# Tuning a minibinder against a PD-(D/E)XK endonuclease-like protein

The target is a PD-(D/E)XK endonuclease-like domain-containing protein from Verrucomicrobiota.

Target sequence: MTDRDWTGELESYLQDRLAELCDSIGQRVPLPGLRISPPLATEEAKYFVLGFESGLFRLDRESYVQSDLFPAPNEEDLRQRMCQIFWCDSLPPRLFREGICQLSTASLLILQRGWLRSQVRLEPSIDEQPSITGGADILVKSSTGMSLIAVEVKRNAAEVHKLVTDLQACCRRGAHAHGDCGFPQNHPKYEFCATYKPTYFWAVAPDAEICFRMNYEAESIAPEQLTSLPPRSMIELEAG

Starting minibinder: MTEEEATARFNRQLNRLQKRAITSGFLDDLYEELGETESPEVAAELRQQIANAERSFEQQKEAIEARFRRRLARARRAQ

Here is the predicted structure of the unmutated complex.
């Protein structure tokens, strides 16, 4: 039994980190101070903290997250915008709320669900498929390189439900161009699935999760909603 | 890099920028806080932060567009 106050620890850390970052760039902490919305979930905070304590993640001085789970750095596209806990593009710095959930989810997949570090990728490179317009937040692969789980992280439950509704509509419609899509904001996730064909799609937020088994048909995709993401042993046995 | 590849890269960069600025809630968070505060001092600071964020978005968009124009020109010379 742990008695740790995971959310309190993380909130305190984030407050201290914001103050340090503002000081390093000559800014005062903005009024009204640190905002965390939606509130941290306990499991989210736990696996975020454990990700750093276990050495999966490390912060550099500019709040970039360093991890073997990210692709090798390239110019400006993938690493730098998704690796920061605080956005510094618009001064003063502000929390990247989805980033907390993304790193926590990757940590949970490894530390709790038992996936190997070599099987879990944050922000997988899309340069291998230059025609698609977006990637997954997390991709889990088999030992033979099959795409098993594509994860998309959203800020809250409302955004999870919108993603799921849009994805199902795109899947039922079948192949179509981004410019012809009635759901342009989430079309790239359909496009990723149609291209990489992950067996499962997992939409995650601090306050909701929805999982699909993705059934690929000749002209369409038939997502089947599951109660939860299956354990690693079941997913790997089915993949062979 | 072909014209098609340059265009796809441009669209990916623009979509990601818009996702950060709009759909991940960065500007939405600022506007929500602005609507919640009753302090004129806090409201003034939030309005300045919003203006800075919008300026930053436009600057990043212009940088993406400039890179696209360079890549497109290189692709056309190679044809």
């Amino acid at each position: 039994m742990t008695d740790r106050d995971w959310t309190g620890e993380l909130e305190s850390y984030l407050q201290d980190r914001l103050a340090e970052l503002c000081d390093s760039i000559g800014q005062r902490v903005p009024l009204p101070g640190l905002r965390i919305s939606p509130p941290l979930a306990t499991e989210e905070a736990k696996y975020f903290v454990l990700g750093f304590e276990s050495g999966l993640f490390r912060l550099d001085r500019e709040s970039y997250v360093q991890s073997d789970l990210f692709p090798a750095p390239n110019e400006e596209d993938l690493r730098q915008r998704m690796c920061q806990i605080f956005w510094c593009d618009s001064l003063p710095p502000r929390l990247f709320r989805e980033g907390i959930c993304q790193l926590s989810t990757a940590s949970l997949l490894i530390l709790q669900r038992g996936w190997l570090r070599s099987q879990v990728r944050l922000e997988p490179s899309i340069d291998e498929q230059p025609s698609i317009t977006g990637g997954a937040d997390i991709l889990v692969k088999s030992s033979t390189g099959m795409s098993l789980i594509a994860v998309e992280v959203k800020r809250n439950a409302a955004e999870v439900h919108k993603l799921v509704t849009d994805l199902q509509a795109c899947c039922r419609r079948g192949a179509h161009a981004h410019g012809d899509c009635g759901f342009p904001q989430n079309h790239p996730k359909y496009e990723f699935c149609a291209t990489y064909k992950p067996t499962y799609f997992w939409a995650v937020a601090p306050d909701a999760e929805i999982c699909f088994r993705m059934n690929y048909e000749a002209e369409s995709i038939a997502p089947e909603q599951l109660t939860s993401l299956p354990p690693r042993s079941m997913i790997e046995l089915e993949a062979g | 890099m072909t014209e098609e590849e340059a265009t796809a890269r441009f669209n990916r960069q623009l979509n990601r920028l818009q996702k950060r600025a709009i759909t991940s809630g960065f500007l939405d968070d600022l506007y929500e806080e602005l609507g919640e505060t009753e302090s004129p001092e806090v409201a003034a600071e939030l309005r300045q932060q919003i203006a800075n964020a919008e300026r930053s978005f436009e600057q990043q968009k212009e940088a993406i567009e400039a890179r696209f124009r360079r890549r497109l020109a290189r692709a056309r010379r190679a044809q």

All structures here are computed, and each binding outcome is a prediction drawn from the modelled interface, not a measurement.

## Around the target's Arg28, Arg35 and Arg94

Trial 1 makes R16M, E45L and L46F in the binder, and is predicted to bind more weakly than the parent sequence (the best design so far, here the starting one). Binder Arg16 and Glu45 originally form salt bridges with target Glu123 and Arg28 respectively, while Leu46 has no lasting partner. Losing those charges may be the cost, but the variant cannot be placed reliably on the target, and it is dropped.

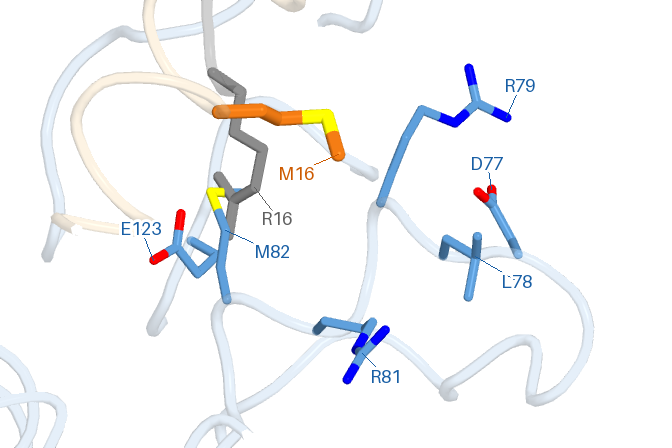
R16M near target Asp77, Arg81 and Glu123, with the old side chain gray, the new one orange and target residues blue. Only one of the repeated predictions is pictured each time, with dashes for its possible hydrogen bonds; a bond that most other predictions lack is treated as absent in the text.

Trial 2, E33R with E45P, is predicted to be damaging. The first substitution puts a positive charge where binder Glu33 pairs with target Arg94. The second removes the bridge to target Arg28 and puts proline, a poor helix former, into helix 3. Either could explain why no clear binding arrangement emerges.

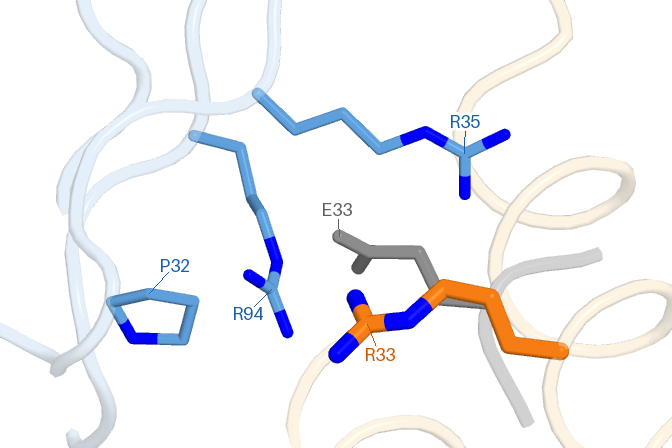
E33R with target Pro32, Arg35 and Arg94.

With L30E, E32D and E36Y in trial 3, the modelled interaction gets weaker. On the parent's helix 2, Leu30 rests against target Arg94, while Glu32 and Glu36 pair with target Arg35. The substitutions put a charge at a packing position, shorten one acid and remove another. Their new contacts are uncertain, and the parent sequence stays.

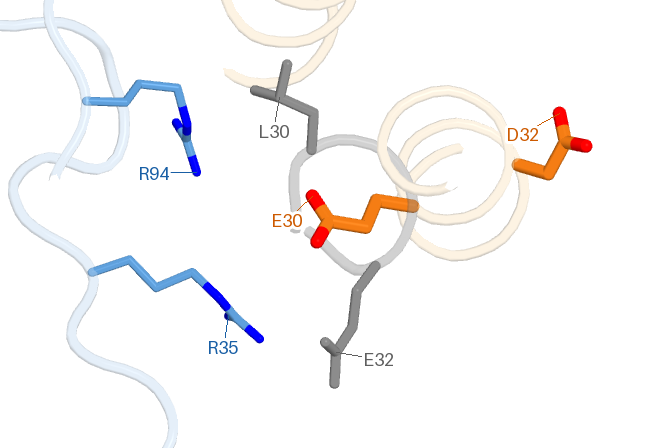
L30E and E32D near target Arg35 and Arg94, with the variant overlaid on the parent's pose.

Trial 4 combines A8L and Q49M, which are predicted to be advantageous and are carried forward. Binder Leu8 packs against target Pro130, which alanine only grazes. On helix 3, Met49 gives up glutamine's hydrogen bond to target Arg94 and lies against both that residue and Pro92. Extra nonpolar contact at either site may outweigh binder Glu41 losing its packing against target Leu31.

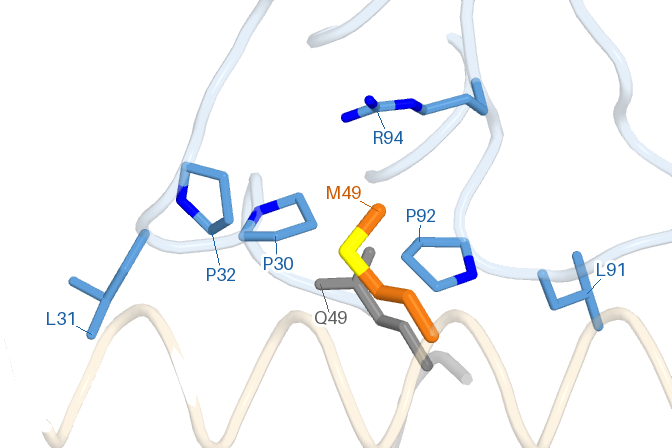
Q49M beside target Leu91, Pro92 and Arg94.

Q13N and D29Y, in trial 5, give a design predicted to bind far more weakly. Binder Gln13 has no steady partner, but Asp29 forms salt bridges with target Arg35, Arg94 and Arg155. Removing an acid from this positive cluster is the likelier cause, although the substitutions are not separated and the variant's placement is unreliable.

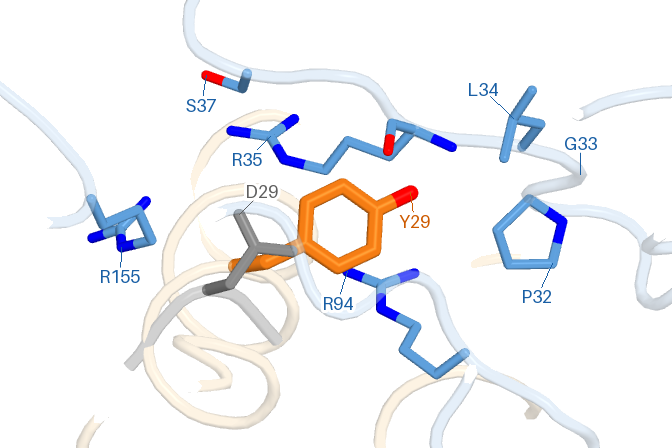
D29Y overlaid on the parent's pose, near target Arg35, Arg94 and Arg155.

## Binder helices 1 and 3 against the target's loops

Trial 6 tests A21Y alone, and the modelled interaction gets stronger. Binder Ala21 hardly reaches target Trp87, whereas tyrosine is long enough to hydrogen bond with target Asp89. Binder Arg12 also gains a bond to the backbone of target Gln129. These polar contacts plausibly explain the gain, and Tyr21 joins the parent sequence.

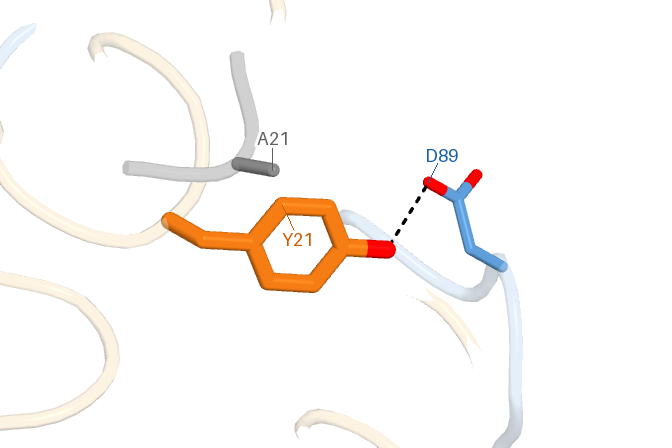
A21Y next to target Asp89.

Trial 7 brings E36P, L46M and A53Q, a set predicted to be severely damaging. Binder Pro36 loses the salt bridge to target Arg35 and may distort helix 2. Met46 keeps leucine's contact with target Pro32, and Gln53 now presses against target Arg94. Meanwhile binder Asp29 and Met49 lose hold of Arg94, and Phe26 leaves target Trp87, so crowding around the arginine may contribute too.

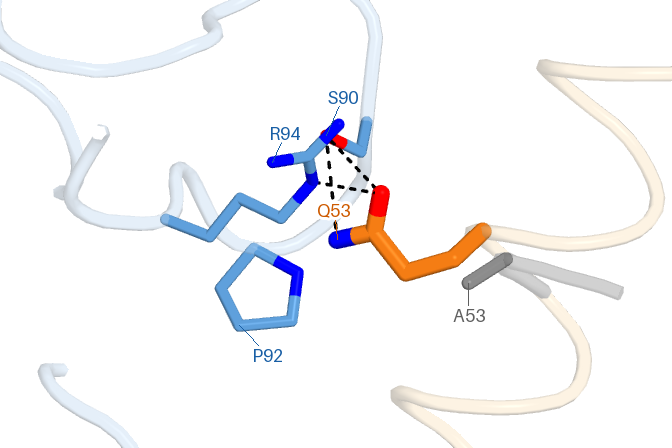
A53Q with target Ser90, Pro92 and Arg94.

Trial 8, with N11Y, Q13R and D28E, is predicted to bind more tightly and becomes the parent sequence. Binder Tyr11 keeps asparagine's packing against target Thr133. Arg13 turns an idle position into a salt bridge with target Asp77, and Glu28 pairs with target Arg155, which the shorter aspartate only brushes. Binder Asn15 also bonds to the Thr133 backbone. Longer reach seems useful, but the credit belongs to the set.

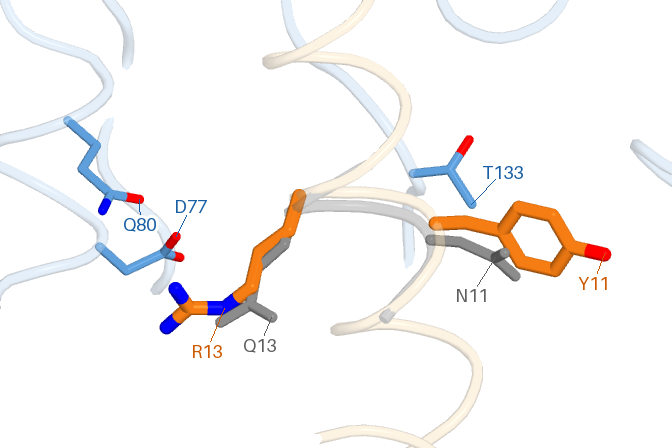
N11Y and Q13R with target Asp77, Gln80 and Thr133.

In trial 9, K19N and E45Y make the modelled interaction much weaker. Binder Lys19 bridges to target Asp137 and Glu152, despite the like charge of target Lys189 nearby. Binder Glu45 pairs with target Arg28 and bonds to the Leu31 backbone. Neutral replacements cannot keep the salt bridges, a likely explanation, though there is no dependable model of the new complex.

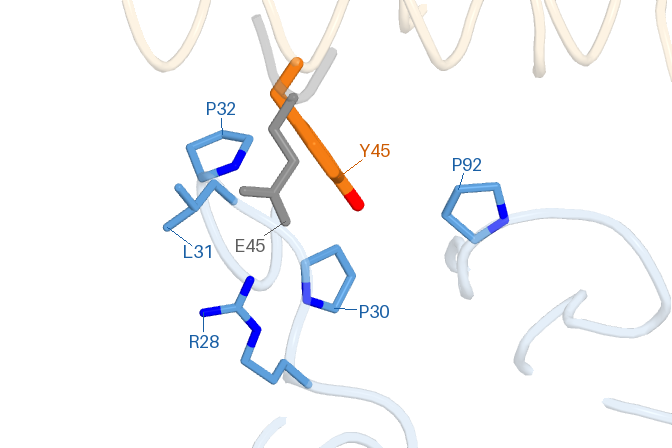
E45Y near target Arg28, Pro30, Leu31 and Pro32.

Trial 10 makes only E45D, which is predicted to be damaging. Binder Asp45 still pairs with target Arg28, but loses the backbone hydrogen bond to target Leu31 and the packing against Leu31 and Pro32. Some distant contacts go too, including binder Asp29's bridge to target Arg35. Charge alone appears insufficient here: glutamate's extra methylene probably lets it lie along the loop.

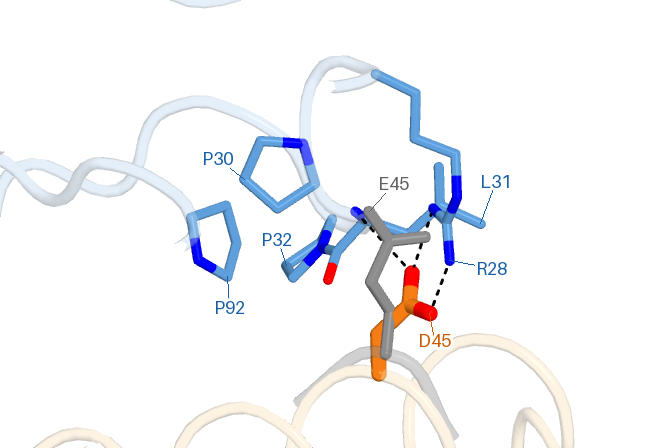
E45D beside target Arg28, Leu31 and Pro32.

E5Q, in trial 11, is predicted to be tolerated, with essentially no change. Neither glutamate nor glutamine at binder position 5 touches the target consistently in this background, which fits the neutral result. The parent sequence keeps Glu5.

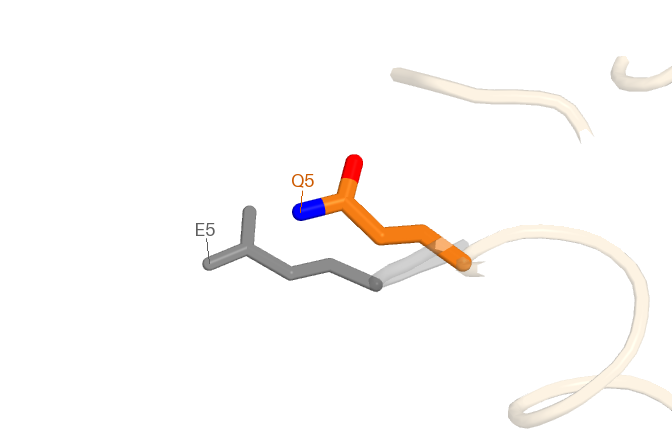
E5Q, with no target residue near enough to draw.

## Around the target's Trp87, Thr133 and Arg155

Trial 12 introduces N15E, F26N and S56D, and is predicted to bind much more weakly. Binder Glu15 loses asparagine's bond to the backbone of target Thr133. Asn26 still meets target Arg94 but lacks phenylalanine's contact with Trp87, and binder Asp29 loses its bridges to target Arg35 and Arg94. Binder Asp56 only skims the surface, yet brings a negative charge near target Asp89. Any of these could contribute.

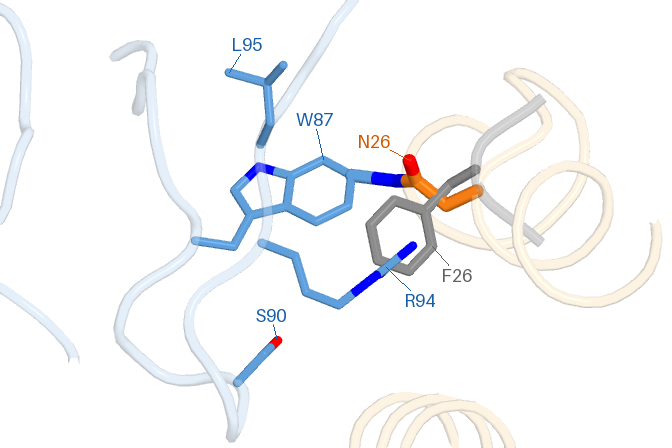
F26N with target Trp87, Ser90 and Arg94.

For trial 13, L8A and F26L are predicted to be advantageous, and both are carried forward. The restored binder Ala8 touches only target Ser131, giving up Ile132 and Thr133. Leu26 exchanges target Trp87 for Leu91 while keeping Arg94.

Helix 1 seems to resettle. Binder Glu5, Tyr11 and Ser24 gain contacts with target Pro130, Gly179 and Arg155 respectively, while binder Arg12 releases Pro130 and Asn15 loses its bond to target Thr133. Smaller side chains may allow a better overall fit, though neither substitution is tested alone.

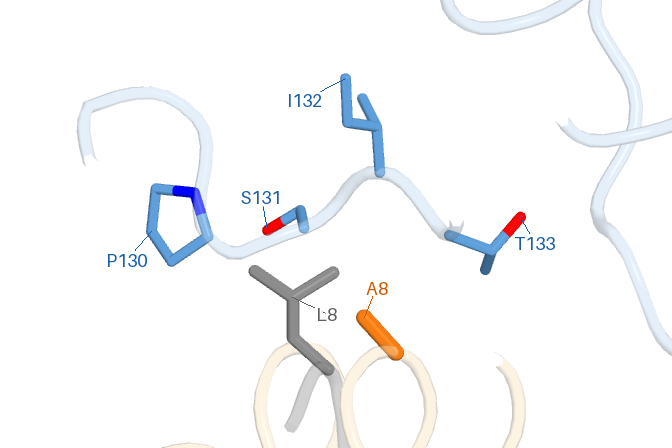
L8A beside target Pro130, Ser131, Ile132 and Thr133.

Trial 14 pairs E28Q with E41K and leaves the modelled interaction about the same. Binder Gln28 loses the salt bridge to target Arg155, and position 41 stays at the fringe of target Leu31 with either charge. That bridge appears dispensable here, perhaps because binder Asp29 also pairs with Arg155. Neither substitution is kept.

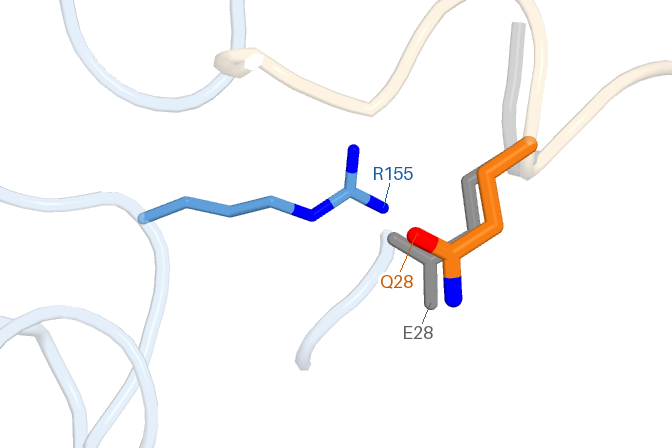
E28Q with target Arg155.

R20H, Y21T and A53W make up trial 15, predicted to bind more weakly. Binder His20 stays against target Trp87 but loses arginine's bridge to Asp89. Thr21 lacks the hydrogen bond that Tyr21 now makes to target Ser90, and the bulky binder Trp53 meets Trp87 where alanine meets target Leu91. A poorer polar grip on this loop is a reasonable explanation.

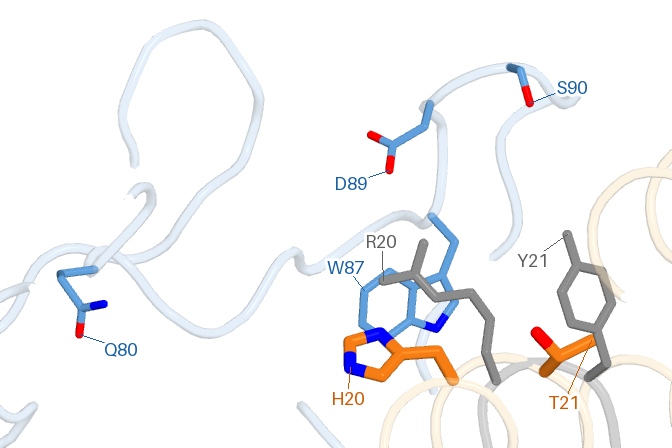
R20H and Y21T near target Trp87, Asp89 and Ser90.

Trial 16 combines Y11Q with R20H, and the modelled interaction gets far weaker. Binder Tyr11 spreads across target Thr133, His178 and Gly179, whereas glutamine only just reaches Thr133. Binder His20 hydrogen bonds to target Trp87 but again lacks the Asp89 bridge, and binder Arg12 loses its bonds to the target backbone. The larger drop suggests that the tyrosine ring matters, although neither R20H trial isolates a cause.

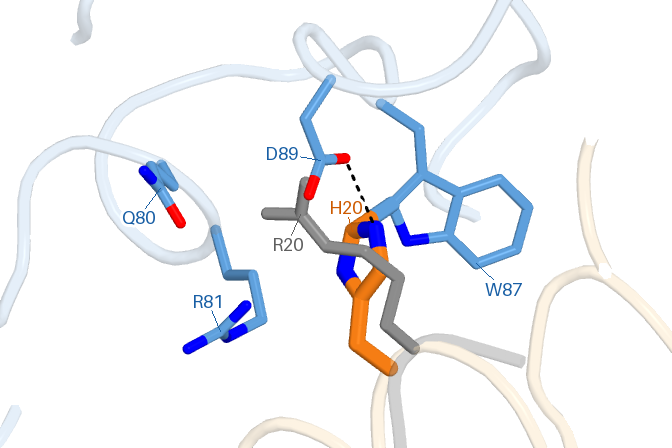
R20H with target Gln80, Arg81, Trp87 and Asp89.

## Along the target's backbone

In trial 17, E33Q and N52T are predicted to be tolerated, without a gain, so the parent sequence stands. Binder Gln33 trades salt bridges with target Arg35 and Arg94 for hydrogen bonds to Arg94 and the Pro32 backbone. Binder Thr52 sits more snugly than asparagine against target Ser90 and Leu91. The new contacts may offset the lost charge.

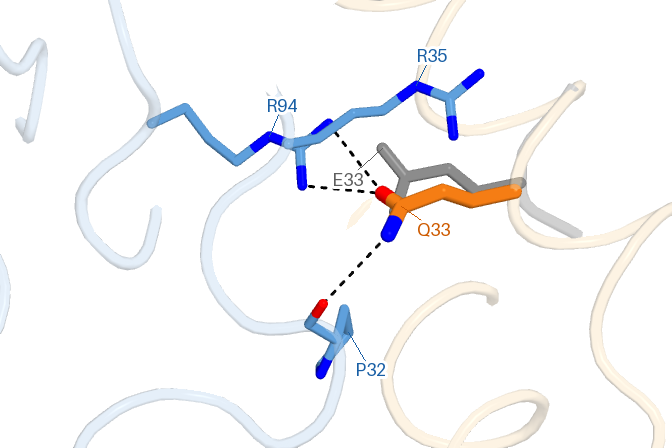
E33Q near target Pro32, Arg35 and Arg94.

Trial 18 makes R12N alone, and it is predicted to be damaging. Binder Arg12 lies against target Ile126 and Thr133 and bonds to the backbone of Gln129 and Ile132. Asparagine packs and bonds only at Thr133, and some helix 2 contacts also lapse. Arginine's length and hydrogen bond donors probably suit this loop's backbone carbonyls.

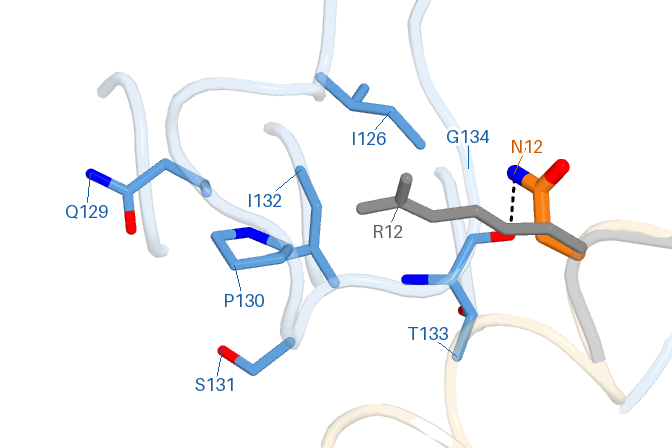
R12N with target Ile126, Gln129, Ile132 and Thr133.

## The whole interface

The best design comes from trial 13 and is predicted to bind far more tightly than the start. It carries N11Y, Q13R, A21Y, F26L, D28E and Q49M.

Final sequence: MTEEEATARFYRRLNRLQKRYITSGLLEDLYEELGETESPEVAAELRQMIANAERSFEQQKEAIEARFRRRLARARRAQ

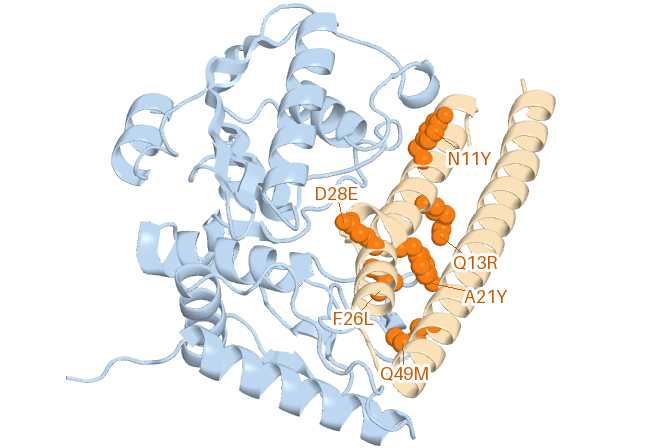
The final complex, with the target pale blue, the binder pale orange and side chains that differ from the start as orange spheres.

On binder helix 1, the predictions favor long basic side chains and tyrosines. Arg12 spans the target loop from Ile126 to Thr133, and Tyr21 bonds to target Asp89 or Ser90; single substitutions support both. Combined substitutions point to binder Tyr11 against target Thr133 and His178, Arg13 near target Glu76 or Asp77, Lys19 near target Asp137, and Arg20 at target Trp87 and Asp89.

On helices 2 and 3, they favor acids facing the target's arginines: Asp29, Glu32 and Glu36 toward Arg155 and Arg35, and a full-length Glu45 toward Arg28. Nonpolar binder Leu26, Leu30 and Met49 surround target Arg94. Of these positions, only 45 is tested alone.

Binder positions 5, 28, 33, 41 and 52 accept some change at little predicted cost. The models argue against shortening Arg12 or Glu45, and, less directly, against helix prolines, a positive charge at position 33, and removing the charges at 19, 20 or 29.